Editing a nanobody against methylglyoxal synthase

Our target was a bacterial methylglyoxal synthase: MKIAIIAHDGTKDRLRGFIQSKLDVISNHTIVCTKSTSKIVKEFDLDVTAVESGPLGGDAQIAAQIVSNEIEAVLFLRDPLGKHPHEPDINMLLRLCDVYQVPLATNFKTAEILLNHFKSL

Our starting binder was a nanobody of 122 residues: QLQLVESGGGLVQPGGSLRLSCEASGFTYNILLSGWYRQAPGKQRELVAFIVSDRIAAYADSVKGRFTISRDNAKNTVYLQMNSLRPEDTAIYYCATIVKPYGYGGEYYSYWGKGTPVTVSS

Predicted structure:
Amino acid sequence: MKIAIIAHDGTKDRLRGFIQSKLDVISNHTIVCTKSTSKIVKEFDLDVTAVESGPLGGDAQIAAQIVSNEIEAVLFLRDPLGKHPHEPDINMLLRLCDVYQVPLATNFKTAEILLNHFKSL
Amino acid sequence: QLQLVESGGGLVQPGGSLRLSCEASGFTYNILLSGWYRQAPGKQRELVAFIVSDRIAAYADSVKGRFTISRDNAKNTVYLQMNSLRPEDTAIYYCATIVKPYGYGGEYYSYWGKGTPVTVSS
């Protein structure tokens, strides 16, 4: 099963530190992420699949993987003070994760709790 | 191969309505997601709406409240109901799908129709 990571540009330094602190858990999973996020994730020698901006866009590709039961958690790491014109549709992600019962973290603290759970498995 | 055929485009006055259809044919696939994209002259192709599992839809901000995407699984057809049309909606509308024919761990494929033109003009 895979972990999806979607991170805003304003969170990249925090994301780098977060991945370092949870590398022992994250390294046991395949990471699916947006192309911009993949630049950070690839620094850590992880198994990464970057969803492309191809014909359907990254949001649609992540949605398809949630529907196909390939995503065990979504980390949507937002800059709460930032204003981004191309922000993924959080309401769509919320509905998908609710319907398919996929854990969703929208901040680093919740993501930490979720990954600590995976570590204990 | 999955083939997508759009229909229902045309010329319509501002404030009017159109219903676009996208029929999928060919070898049967497990369709995960269907969507509508549009491209106006001189602009990049953009998402209009997509639907997942026939119940969960996402829309571009510019069309929320005016457009509704839906799916008829029996006809293998995806619809875009476009109401309160504006000149800014003038574009070629493309149907697209994501399929996963081989189950868990298999590859994802995307397919596109050839497009149906929509003109909103007095």
């Amino acid at each position: 099963m895979k972990i999806a990571i979607i991170a805003h540009d304003g969170t990249k330094d925090r994301l780098r530190g977060f991945i370092q602190s949870k590398l022992d858990v994250i390294s046991n999973h395949t990471i699916v992420c947006t192309k911009s996020t993949s630049k950070i994730v690839k620094e850590f020698d992880l198994d990464v699949t970057a969803v492309e901006s191809g014909p359907l866009g990254g949001d649609a590709q992540i949605a398809a993987q949630i529907v196909s039961n390939e995503i065990e958690a979504v980390l949507f790491l937002r800059d709460p003070l930032g204003k981004h014109p191309h922000e993924p549709d959080i309401n769509m992600l919320l509905r998908l994760c609710d319907v398919y019962q996929v854990p969703l973290a929208t901040n680093f603290k919740t993501a930490e709790i979720l990954l600590n759970h995976f570590k204990s498995l | 191969q999955l083939q997508l055929v759009e229909s229902g485009g045309g010329l319509v006055q501002p404030g009017g309505s159109l219903r676009l259809s996208c029929e999928a044919s060919g070898f049967t696939y497990n369709i995960l997601l269907s969507g509508w994209y549009r491209q106006a002259p001189g602009k990049q192709r953009e998402l209009v709406a997509f639907i997942v599992s026939d119940r969960i839809a996402a829309y571009a901000d510019s069309v929320k409240g005016r457009f509704t995407i839906s799916r008829d699984n029996a006809k293998n057809t995806v619809y875009l109901q476009m109401n309160s049309l504006r000149p800014e909606d003038t574009a070629i509308y493309y149907c697209a799908t994501i399929v996963k024919p081989y189950g868990y761990g298999g590859e994802y494929y995307s397919y596109w129709g050839k497009g149906t033109p929509v003109t909103v003009s007095s």

The site lay on the target's helical stretches around A60 to S68 and M92 to V99, flanked by the loop residues P55, L56 and E70. Numbering runs sequentially along each chain, with no antibody scheme. All the structures and binding effects here came from computer prediction, and none was measured in a laboratory. A script chose the edits, applying them to the best sequence so far, which I'll call the working design.

Applied to the starting binder, I98V+K100Q was predicted to be detrimental to binding. In CDR3, I98 had rested against the target's L56, A60, Q61 and A64, while K100 formed a salt bridge with its E70. The edits shortened one side chain and neutralized the other, and the mutant could not be placed reliably on the target. Either edit could have been responsible.

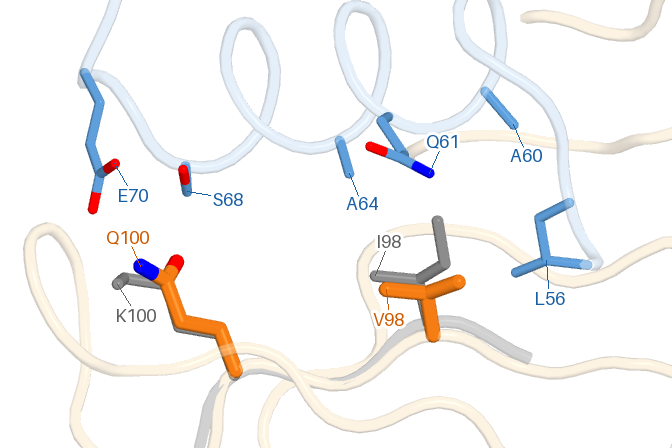
I98V+K100Q is laid onto the earlier pose near target L56, A60, Q61, A64 and E70, with old side chains gray, new ones orange and target residues blue. These views use one predicted model apiece and draw its polar contacts as dashes; the description keeps to bonds found in a majority of the models.

The sequence containing L32F was modelled as binding more loosely. L32, in CDR1, had touched the target's A64 and S68, and with phenylalanine no dependable pose emerged. A rigid ring may have been too bulky so close to the helix.

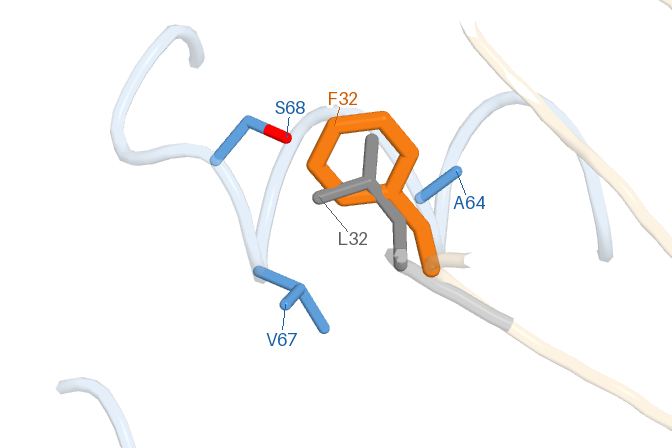
L32F is shown beside target A64, V67 and S68.

Introducing L33P+I98F decreased the predicted affinity. The binder's L33, in CDR1, and I98 had both met target A60, and the mutant's placement was uncertain. Proline restricts the backbone and phenylalanine needs extra room, so either might have disturbed the fit.

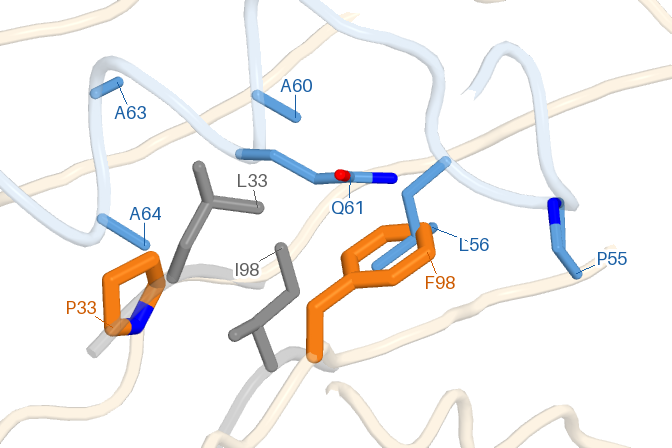
L33P+I98F is laid onto the earlier pose near target L56, A60, Q61 and A64.

L32M+I56E was predicted to harm binding. Alongside the swap to flexible methionine in CDR1, this put a charge in CDR2, where I56 had leaned on the target's R95, L96 and V99. Glutamate might have paired with the arginine, but it would have been costly to bury beside leucine and valine. No trustworthy pose was available to check that idea, and the starting sequence remained the working design.

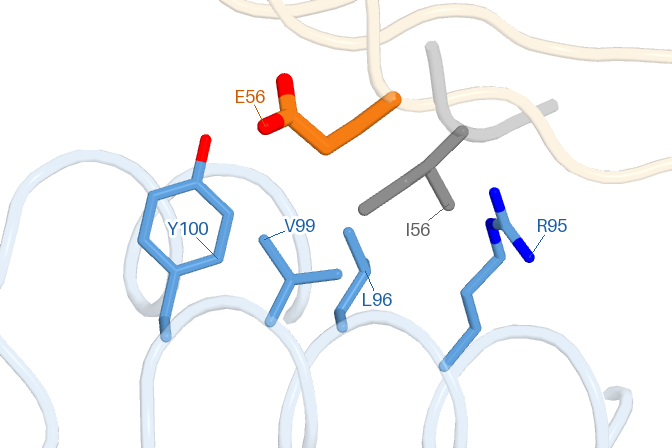
I56E is shown with target R95, L96, V99 and Y100.

The sequence containing L32V+S110M was computed to bind more tightly, and it became the working design. The binder's V32 kept target A64 and exchanged S68 for V67. In CDR3, S110 had only grazed target L56, whereas the longer, nonpolar methionine lay against G57 and Q61. The whole pose also moved. Framework Y37 gave up its packing and hydrogen bond at target L56 for contact with G57, binder L33 reached target A63, framework Q44 reached target P55, and binder F50 left target A60. The gain may have come from this reseating, and I can't assign it to either edit alone.

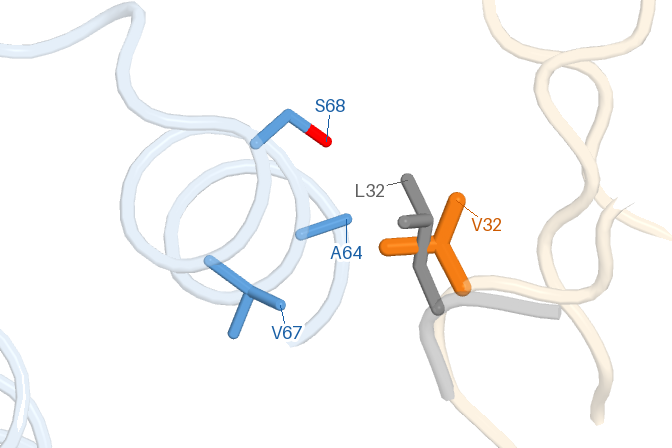
L32V is shown beside target A64, V67 and S68.

Introducing V52A increased the predicted affinity, and the edit was carried forward. This CDR2 position touched target V67 both before and after, while the binder's Y37 gained a hydrogen bond to the backbone of target A60. Perhaps the smaller side chain let the binder settle more comfortably against the helix.

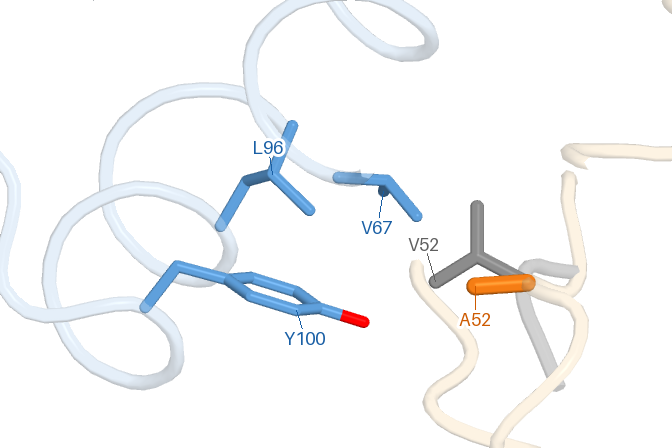
V52A is shown with target V67, L96 and Y100.

Applied to that design, A58Y+G105Y was predicted to be strongly detrimental. In CDR2, Y58 kept alanine's contact with target M92 and added a hydrogen bond to D89. In CDR3, however, G105's backbone hydrogen bond to target E70 vanished, and Y105 found no lasting partner. Binder Y104 also left E70, and framework Y37 and L47 lost their hold on target D59. The new bond apparently could not repay those losses.

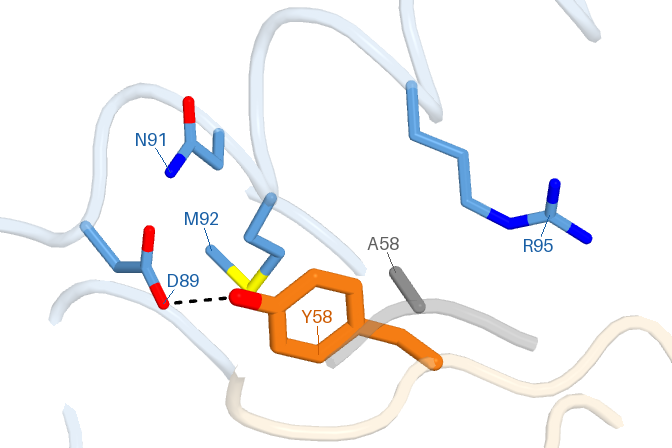
A58Y is shown with target D89, N91, M92 and R95.

The sequence containing L33F bound with about the same predicted tightness and was not kept. Leucine had touched the target's A63 and A64, while the ring touched A60 and A63. Binder K100 picked up target S68, but V32, F50 and Y108 lost interactions with target V67, A63 and S68, respectively. The position seemed to tolerate a larger hydrophobic group without profiting from it.

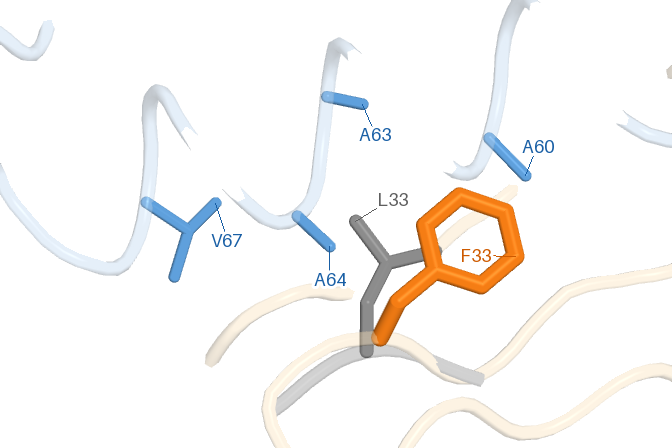
L33F is shown beside target A60, A63, A64 and V67.

Introducing A57Y+Y104R sharply decreased the computed affinity. Position 57 in CDR2 kept its backbone hydrogen bond to target R95. In CDR3, Y104 had rested on target E70, yet arginine made no stable contact despite its complementary charge. The binder's V32 and R45 also lost target V67 and P55, and Y37 lost its bond to the backbone of target A60. Which edit caused this wider loosening was unclear.

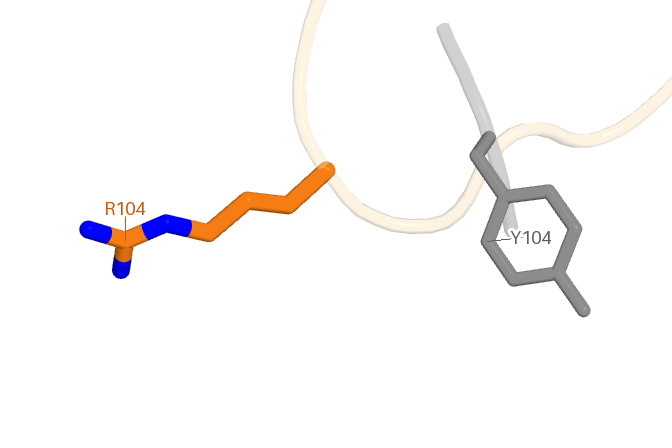
Y104R is shown with the old binder laid onto the new pose and no target residue near enough to draw.

A58S was predicted to be detrimental to binding. The binder's alanine had sat against target M92, whereas serine hydrogen-bonded to the backbone of N91 and touched R95. New contacts appeared at target P88 and Q61, but binder Y37 lost target G57 and its hydrogen bonds to D59 and A60. Both the serine and the earlier tyrosine mutant thus gained a polar contact here while Y37 lost its bond to D59, which suggested that such a contact could tug the framework out of place.

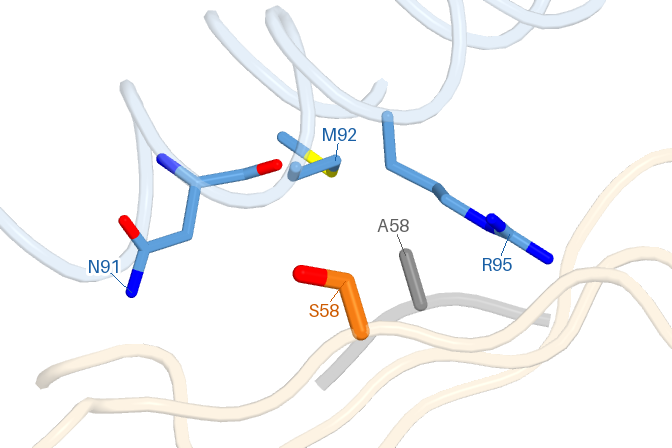
A58S is shown with target N91, M92 and R95.

The sequence containing V32Q+A52M was modelled as binding far more loosely. The binder's V32 and A52 had both met target V67, with V32 also on A64. Their longer replacements left the mutant without a credible pose, plausibly by crowding this nonpolar patch.

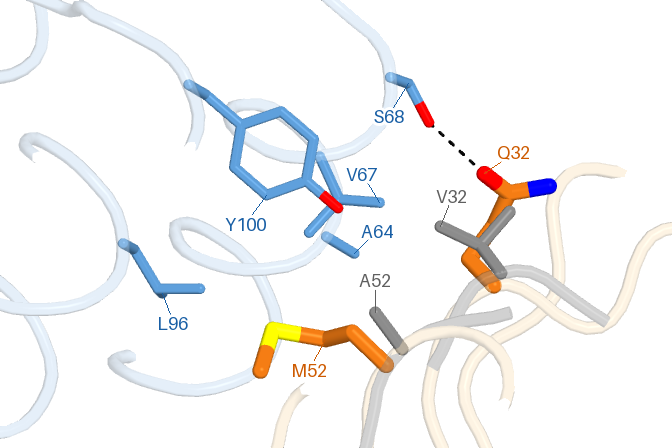
V32Q+A52M is shown with target A64, V67, S68, L96 and Y100.

Introducing I98V+M110I increased the predicted affinity, giving a new working design. The binder's V98 kept target A60 and A64 but released Q61, while I110 preserved methionine's contacts with G57 and Q61. Binder Y108 gained a backbone hydrogen bond to that same Q61, so the compact, branched pair may have let CDR3 sit better. The gain came even though binder K100 lost its salt bridge, and G105 its backbone bond, to target E70. Remember that I98V had fared worse alongside K100Q in the starting binder. A pair's outcome need not tell us about each member.

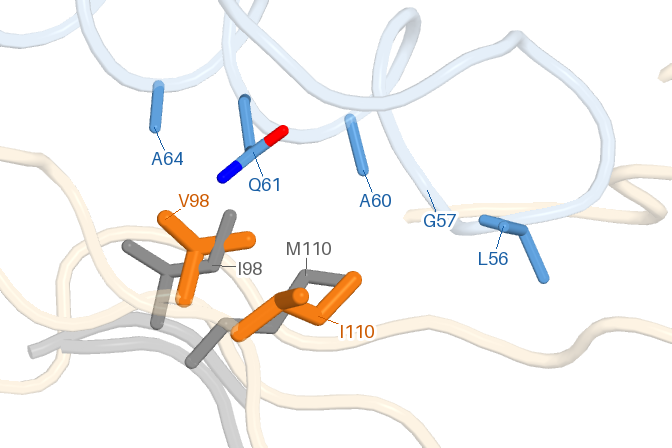
I98V+M110I is shown with target L56, G57, A60, Q61 and A64.

Applied to this binder, Y108N was predicted to be very damaging. The CDR3 tyrosine had spread across the target's A64, Q65, S68 and E70, hydrogen-bonding to S68 and E70 besides its backbone bond to Q61. Asparagine merely brushed Q61, A64 and Q65. It was presumably too short to replace the ring, and the return of binder K100's salt bridge did not compensate.

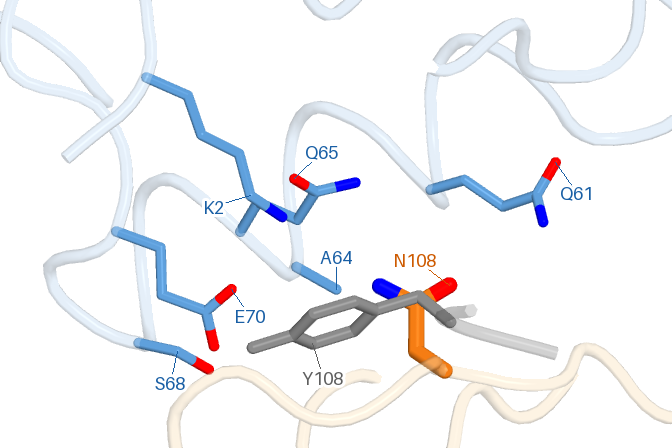
Y108N is shown with target Q61, A64, Q65, S68 and E70.

The sequence containing L33V+Y108R was computed to bind much more loosely, and its position on the target was unresolved. It shortened the binder side chain lying on target A63 and A64 and replaced the well-connected tyrosine with a flexible, charged residue. Losing the tyrosine was a likely cause, though L33V may have contributed.

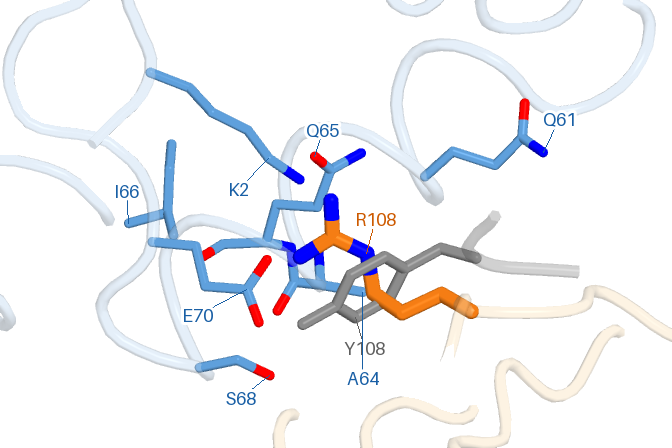
Y108R is laid onto the earlier pose near target Q61, A64, Q65, S68 and E70.

Introducing Y108L greatly decreased the expected affinity. Of the tyrosine's partners, leucine retained only target Q65, and binder I110 lost target Q61. The binder's K100 and G105 regained their bonds to target E70 without rescuing the mutant. Hydrophobic bulk alone seemed a poor substitute for a flat ring tipped with a hydroxyl.

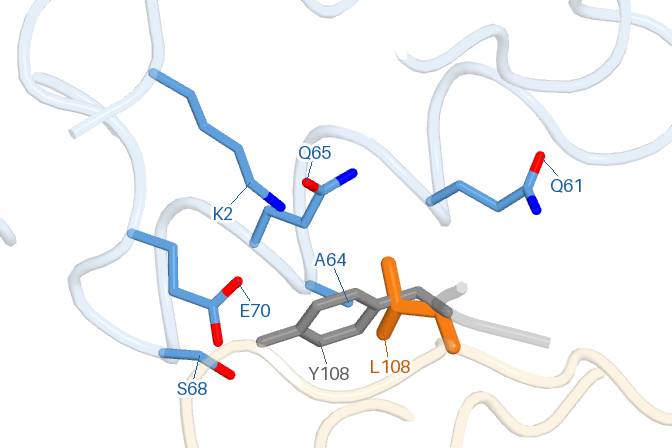
Y108L is shown with target Q61, A64, Q65, S68 and E70.

The best design overall carried L32V+V52A+I98V+S110I relative to the start. It had a confidently modelled interface and was predicted to bind far better than the starting binder: QLQLVESGGGLVQPGGSLRLSCEASGFTYNIVLSGWYRQAPGKQRELVAFIASDRIAAYADSVKGRFTISRDNAKNTVYLQMNSLRPEDTAIYYCATVVKPYGYGGEYYIYWGKGTPVTVSS

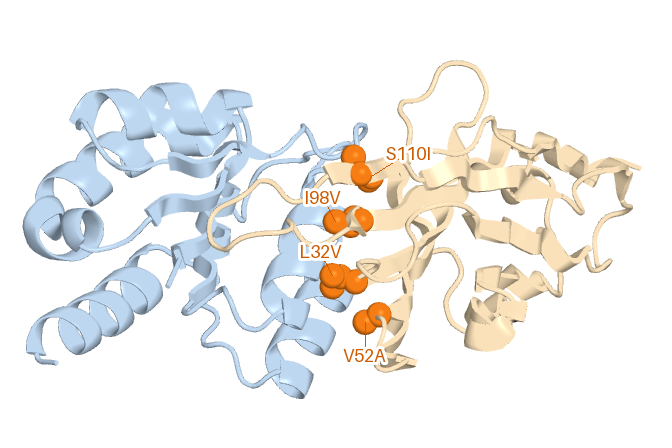
The whole final complex is shown with the target pale blue, the binder pale orange and the side chains that differ from the start as orange spheres.

So what did this target want from a binder? Most clearly, the predictions favored tyrosine at binder position 108, covering target A64 and Q65 and hydrogen-bonding to S68 and E70. Along that helix and the preceding loop, they favored compact nonpolar side chains: alanine at 52 against target V67, valine at 32 against A64 and V67, valine at 98 against A60 and A64, and isoleucine at 110 against G57 and Q61. Of those edits, only V52A was tested alone. Binder position 33 accepted leucine or phenylalanine, and alanine at 58 suited target M92. The framework took part too, notably through Y37's hydrogen bond to target D59.

The predictions disfavored replacing the binder's Y108, and they went against mutants with longer or bulkier side chains at 32 and 52. Pairs that charged I56 or replaced Y104 or G105 also did poorly. Finally, they gave no reason to chase a new hydrogen bond or salt bridge at the expense of the surrounding fit.